Biochemist: Which surface of the target does this nanobody cover?

Structural biologist: The target is a DUF3489 domain-containing protein from Roseobacteraceae. The binder covers a helix near its N-terminus, the following loop, and a strand running into the C-terminal tail. Nothing here is measured: all structures and outcomes come from a prediction model.

Biochemist: The target sequence is: MAKSRQTKTDKVREMLSRPQGSSLESICKATGWQSHSARAVLSGFRKAGYTVVRSTDGKNNKTRSVYRITASPEMAT

The starting nanobody, numbered sequentially rather than by an antibody scheme, is: DVQLQASGGGSVQAGGSLRLSCVASQNISNFIDMGWYRQVPGSQRERVALIGRTKTKYAGSVEGRFTISRDNAKNSIYLQMNNLKPEDSAVYYCRALRYRTYWGQGTQVTVSS

That is our first baseline. What does L50V/R95N do to it?

Structural biologist: The modelled interface deteriorates. Binder Leu50, in CDR2, rests against target Glu74 and Met75, while Arg95 only grazes Glu74. Valine may be too short, but the variant has no reliable pose to check.

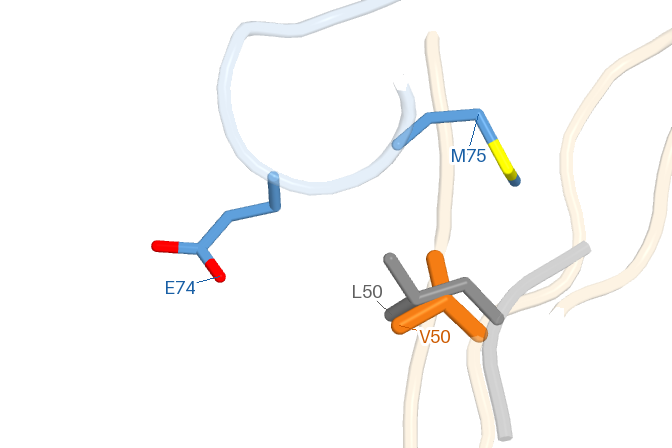
L50V beside target Glu74 and Met75, with the old side chain gray, the new one orange and target residues blue. Throughout, dashed lines are the polar contacts of just the one model drawn; only those that persist from model to model count as bonds in the text.

Biochemist: And S29A/I32G/R98K?

Structural biologist: That step is predicted to be harmful, and the binder's placement becomes uncertain. Its CDR1 Ile32 normally nestles among target Arg13, Ser17, Tyr50, Ile69, Ala71 and Ser72, a space glycine would leave empty. Binder Arg98's salt bridge to target Glu14 may suffer too.

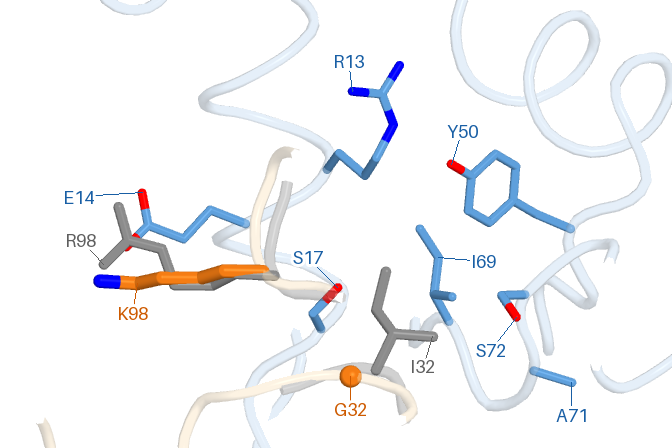
I32G and R98K near target Arg13, Glu14, Tyr50 and Ile69.

Biochemist: What about D33G/I51L/Y99F?

Structural biologist: It is much less likely to bind, by the model, with no dependable pose. Glycine cannot reproduce binder Asp33's side-chain hydrogen bond to target Ser72. In CDR3, Tyr99 also gives up its hydroxyl beside target Gln6, Asp10 and Glu14, so the cause is ambiguous.

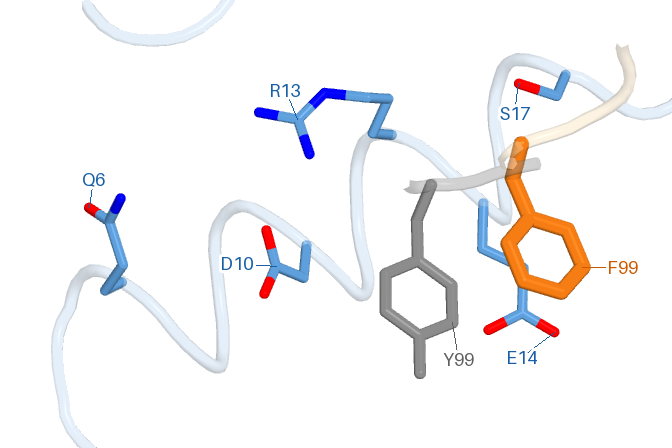
Y99F near target Gln6, Asp10 and Glu14.

Biochemist: How does I32Q/L50I/R98K fare?

Structural biologist: It is expected to reduce affinity. Binder Gln32 hydrogen-bonds to target Ser17 but abandons isoleucine's other packing, apparently a poor trade. Binder Ile50 packs only against target Met75, and Lys98 lacks the salt bridge to Glu14.

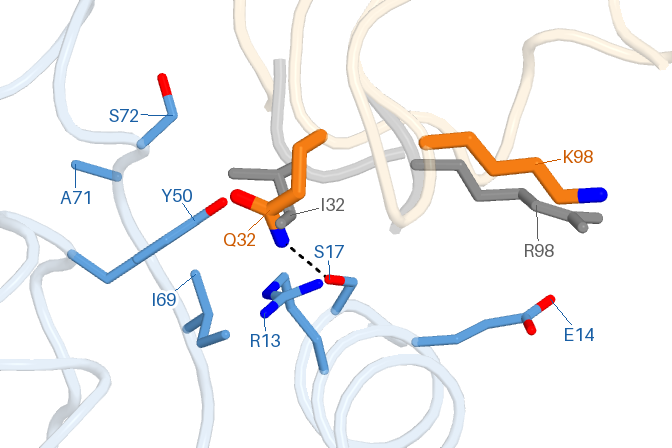
I32Q and R98K near target Glu14, Ser17 and Tyr50.

Biochemist: Next is S29T/D33S/L50D.

Structural biologist: The modelled interface deteriorates sharply, leaving no trustworthy arrangement. Binder Asp50 would put a negative charge beside target Glu74 and the nonpolar Met75, and Ser33 may fall short of target Ser72.

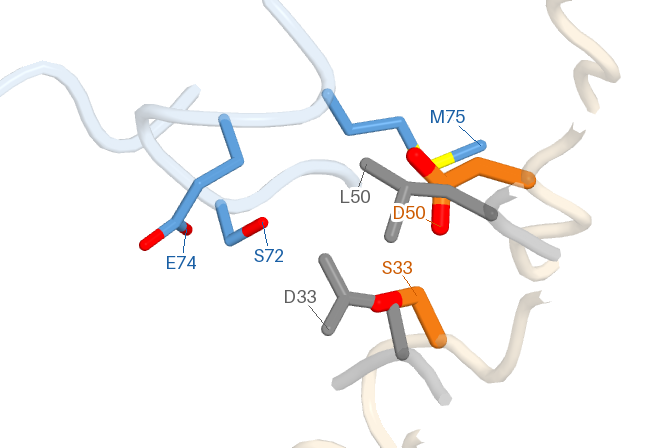
L50D and D33S near target Ser72, Glu74 and Met75.

Biochemist: And L50M/K55W?

Structural biologist: The model makes this one less likely to bind. Binder Leu50 and Lys55 both lean on target Met75, but the variant docks differently. Its Trp55 lies against target Gly49 and Tyr50, hydrogen-bonding to the Gly49 backbone, while Met50 merely brushes Arg13 and Tyr50.

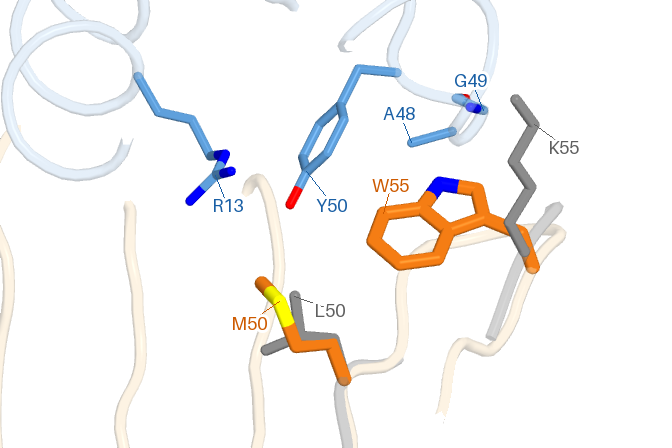
K55W and L50M near target Arg13, Gly49 and Tyr50, with the old binder superimposed on the new pose.

Biochemist: What happens with S29F/I32S/R53M?

Structural biologist: Predicted affinity drops steeply, and no clear pose emerges. Serine offers little of binder Ile32's nonpolar bulk. Methionine's side chain cannot copy binder Arg53's hydrogen bond to the target Ser17 backbone, and Phe29 adds a ring at the interface rim.

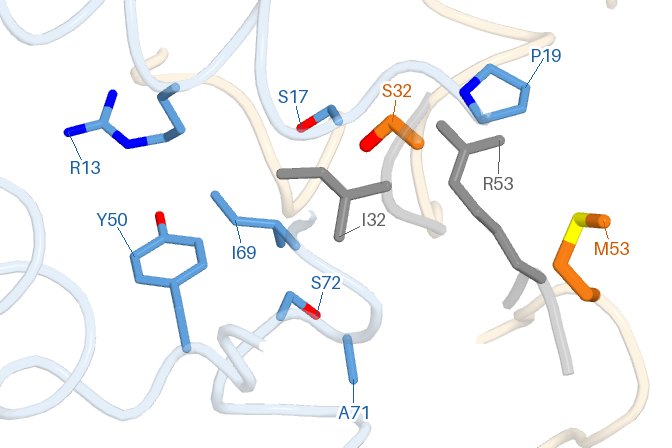
I32S and R53M near target Ser17, Pro19 and Ile69.

Biochemist: And L97F/R98L/Y99F, all in CDR3?

Structural biologist: Together they are predicted to be harmful. Binder Phe97 adds packing against target Tyr50, but Leu98 exchanges the Glu14 salt bridge for a backbone hydrogen bond to Ser17. Binder Phe99 loses target Gln6 and Asp10, and Ile32 slips off Arg13 and Tyr50.

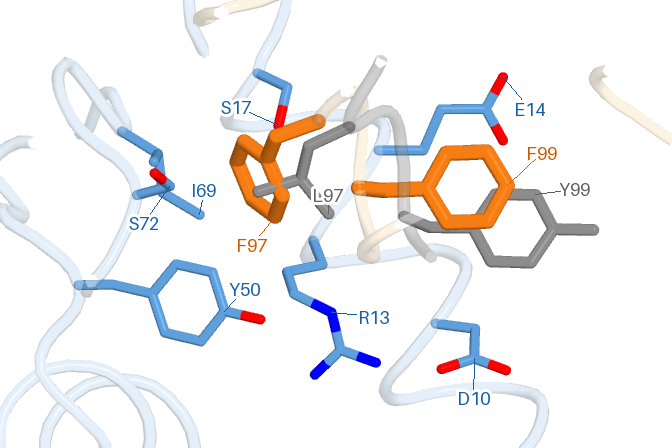
Y99F and L97F near target Asp10, Glu14, Tyr50 and Ser72.

Biochemist: What of L50R/R53L/R100K?

Structural biologist: Binding becomes far less likely, by the model, which finds no convincing placement. Binder Arg50 might pair with target Glu74, but could disrupt leucine's fit against Met75. Hydrogen bonds from binder Arg53 to target Ser17 and Arg100 to Ser4 are also at risk.

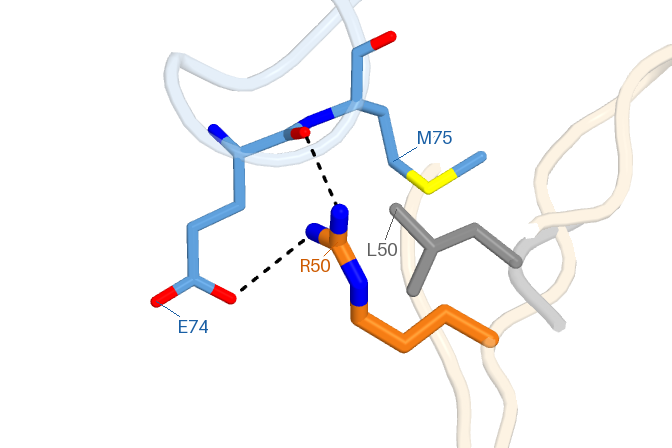
L50R beside target Glu74 and Met75.

Biochemist: How about I32W/L50Y/I51V?

Structural biologist: Expect a large loss of affinity. Aromatic rings replace binder Ile32, by target Ile69, and Leu50, by target Met75. Crowding is plausible, though the pose is too uncertain to show it.

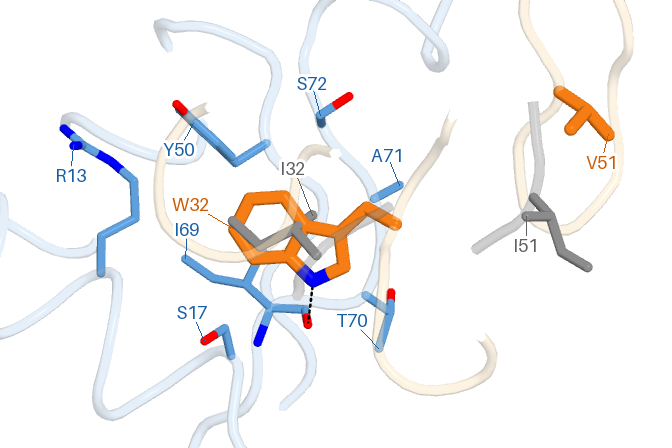
I32W and I51V with target Ser17, Tyr50, Ile69 and Ser72.

Biochemist: And L97W/Y99W?

Structural biologist: The modelled interface improves, making this the baseline. Binder Trp97 extends leucine's packing from target Ser72 to Glu74. Trp99 keeps tyrosine's contacts with target Gln6, Asp10 and Glu14, and its backbone hydrogen bond to Arg13. Binder Asp33 gains contact with target Ser72 and Met75, though Ile32 loses Arg13. The broader rings may cover this surface better.

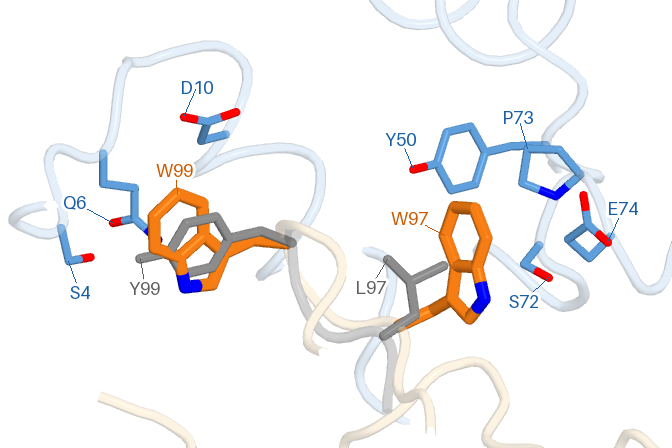
Y99W and L97W near target Gln6, Asp10, Ser72 and Glu74.

Biochemist: From there, D33Y/L50M/R53K?

Structural biologist: That is predicted to be very harmful, with the docking unresolved. Binder Asp33 now hydrogen-bonds to both side chain and backbone of target Ser72, which bulky tyrosine probably cannot mimic. The other substitutions could disturb contacts with target Met75 and Ser17.

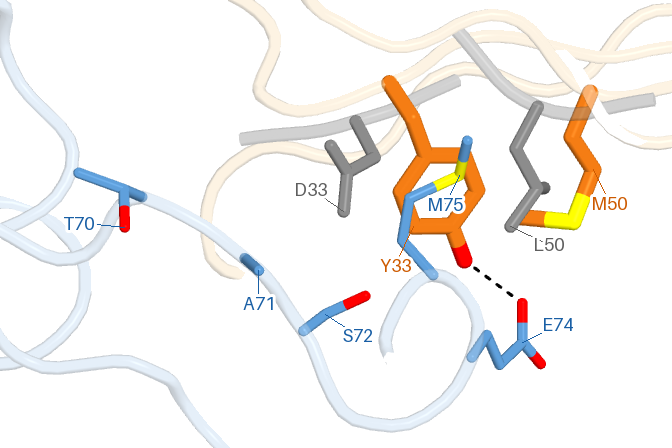
D33Y and L50M near target Ser72, Glu74 and Met75.

Biochemist: What does K55R/W97L/R98S do?

Structural biologist: It is expected to enhance affinity and becomes the baseline. Binder Arg55 keeps lysine's packing on target Met75 and adds a hydrogen bond to its backbone. Yet the restored Leu97 hardly reaches the target, Ser98 forfeits the Glu14 salt bridge, and Asp33 sheds its recent gains. The contacts do not fully explain this result.

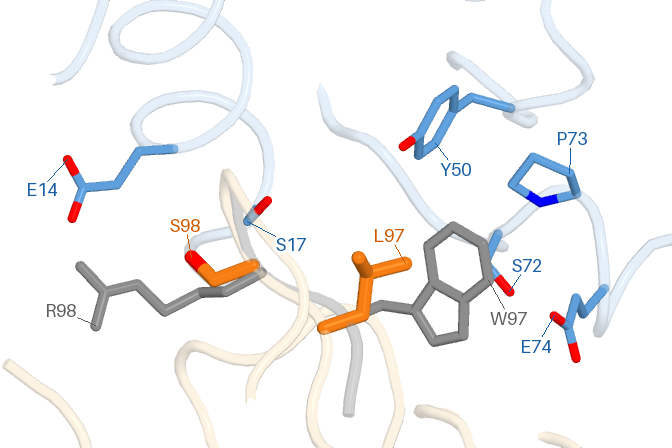
R98S and W97L near target Glu14, Ser17, Ser72 and Glu74.

Biochemist: And D33E/R53Y/R100Y?

Structural biologist: The modelled interface deteriorates badly and has no settled pose. Glutamate keeps binder Asp33's charge but may overshoot target Ser72. Tyr53 replaces the arginine lying by target Ser17 and Pro19, while binder Arg100 has no stable contact to lose.

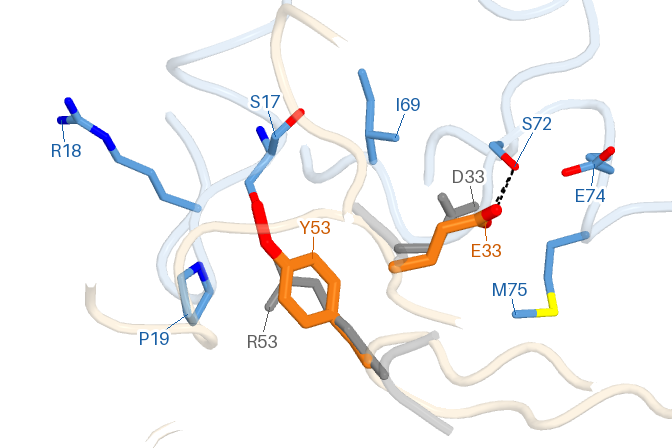
R53Y and D33E near target Ser17, Pro19 and Ser72.

Biochemist: What about I32W/I51L/S98G?

Structural biologist: This variant is much less likely to bind, by the model. Binder Trp32 adds packing on target Thr70 and a hydrogen bond to the Ile69 backbone, but the pose shifts. Binder Arg53 and Lys57 lose hydrogen bonds to target Ser17 and Glu74, Trp99 leaves Gln6, and Gly98 makes no lasting contact. The larger ring may gain locally at its neighbors' expense.

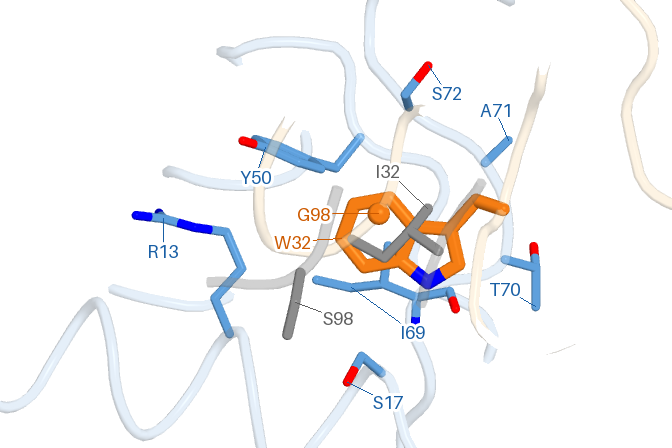
I32W and S98G near target Tyr50, Ile69 and Thr70.

Biochemist: And R53F/T54D/W99R?

Structural biologist: The step is predicted to be helpful and is carried forward. Binder Arg99 keeps the backbone hydrogen bond to target Arg13 and gains a salt bridge to Glu14, despite the like charge of nearby Lys11. Binder Phe53 trades target Ser17 and Pro19 for packing on Arg68 and Thr70, while Asp54 finds no steady partner. Binder Ile32 regains target Arg13, and Arg55 loses its hydrogen bond. No substitution can be credited alone.

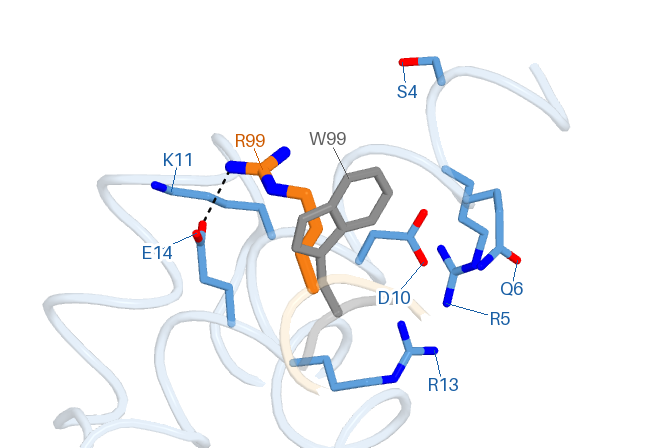
W99R near target Asp10, Lys11, Arg13 and Glu14.

Biochemist: Which design is best overall?

Structural biologist: That one, with R53F/T54D/K55R/R98S/Y99R relative to the start. Its modelled interface is much improved and confidently placed.

Its sequence is: DVQLQASGGGSVQAGGSLRLSCVASQNISNFIDMGWYRQVPGSQRERVALIGFDRTKYAGSVEGRFTISRDNAKNSIYLQMNNLKPEDSAVYYCRALSRRTYWGQGTQVTVSS

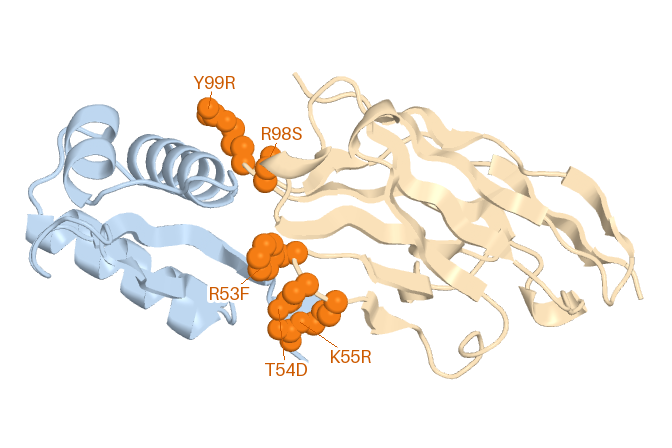
The whole final complex, with the target pale blue, the binder pale orange and side chains differing from the start as orange spheres.

Biochemist: So what does this target want from a binder?

Structural biologist: The predictions favor a medium-sized nonpolar side chain at binder position 32, isoleucine, between the target's helix and strand, and a short hydrogen-bond acceptor at 33, aspartate, facing target Ser72. Around target Glu74 and Met75, they favor leucine at 50 and long basic side chains at 55 and 57, which pack on the methionine and can reach the tail's backbone.

Binder position 99 appears to suit a large side chain along the helix, with arginine complementing target Asp10 and Glu14. A salt bridge from position 98 seems dispensable. Phenylalanine at 53 can lie against target Arg68 and Thr70.

The predictions argue against shrinking, enlarging or otherwise replacing binder Ile32, Asp33 and Leu50. Every step that changes one of them fares worse in the model, although always with other substitutions alongside.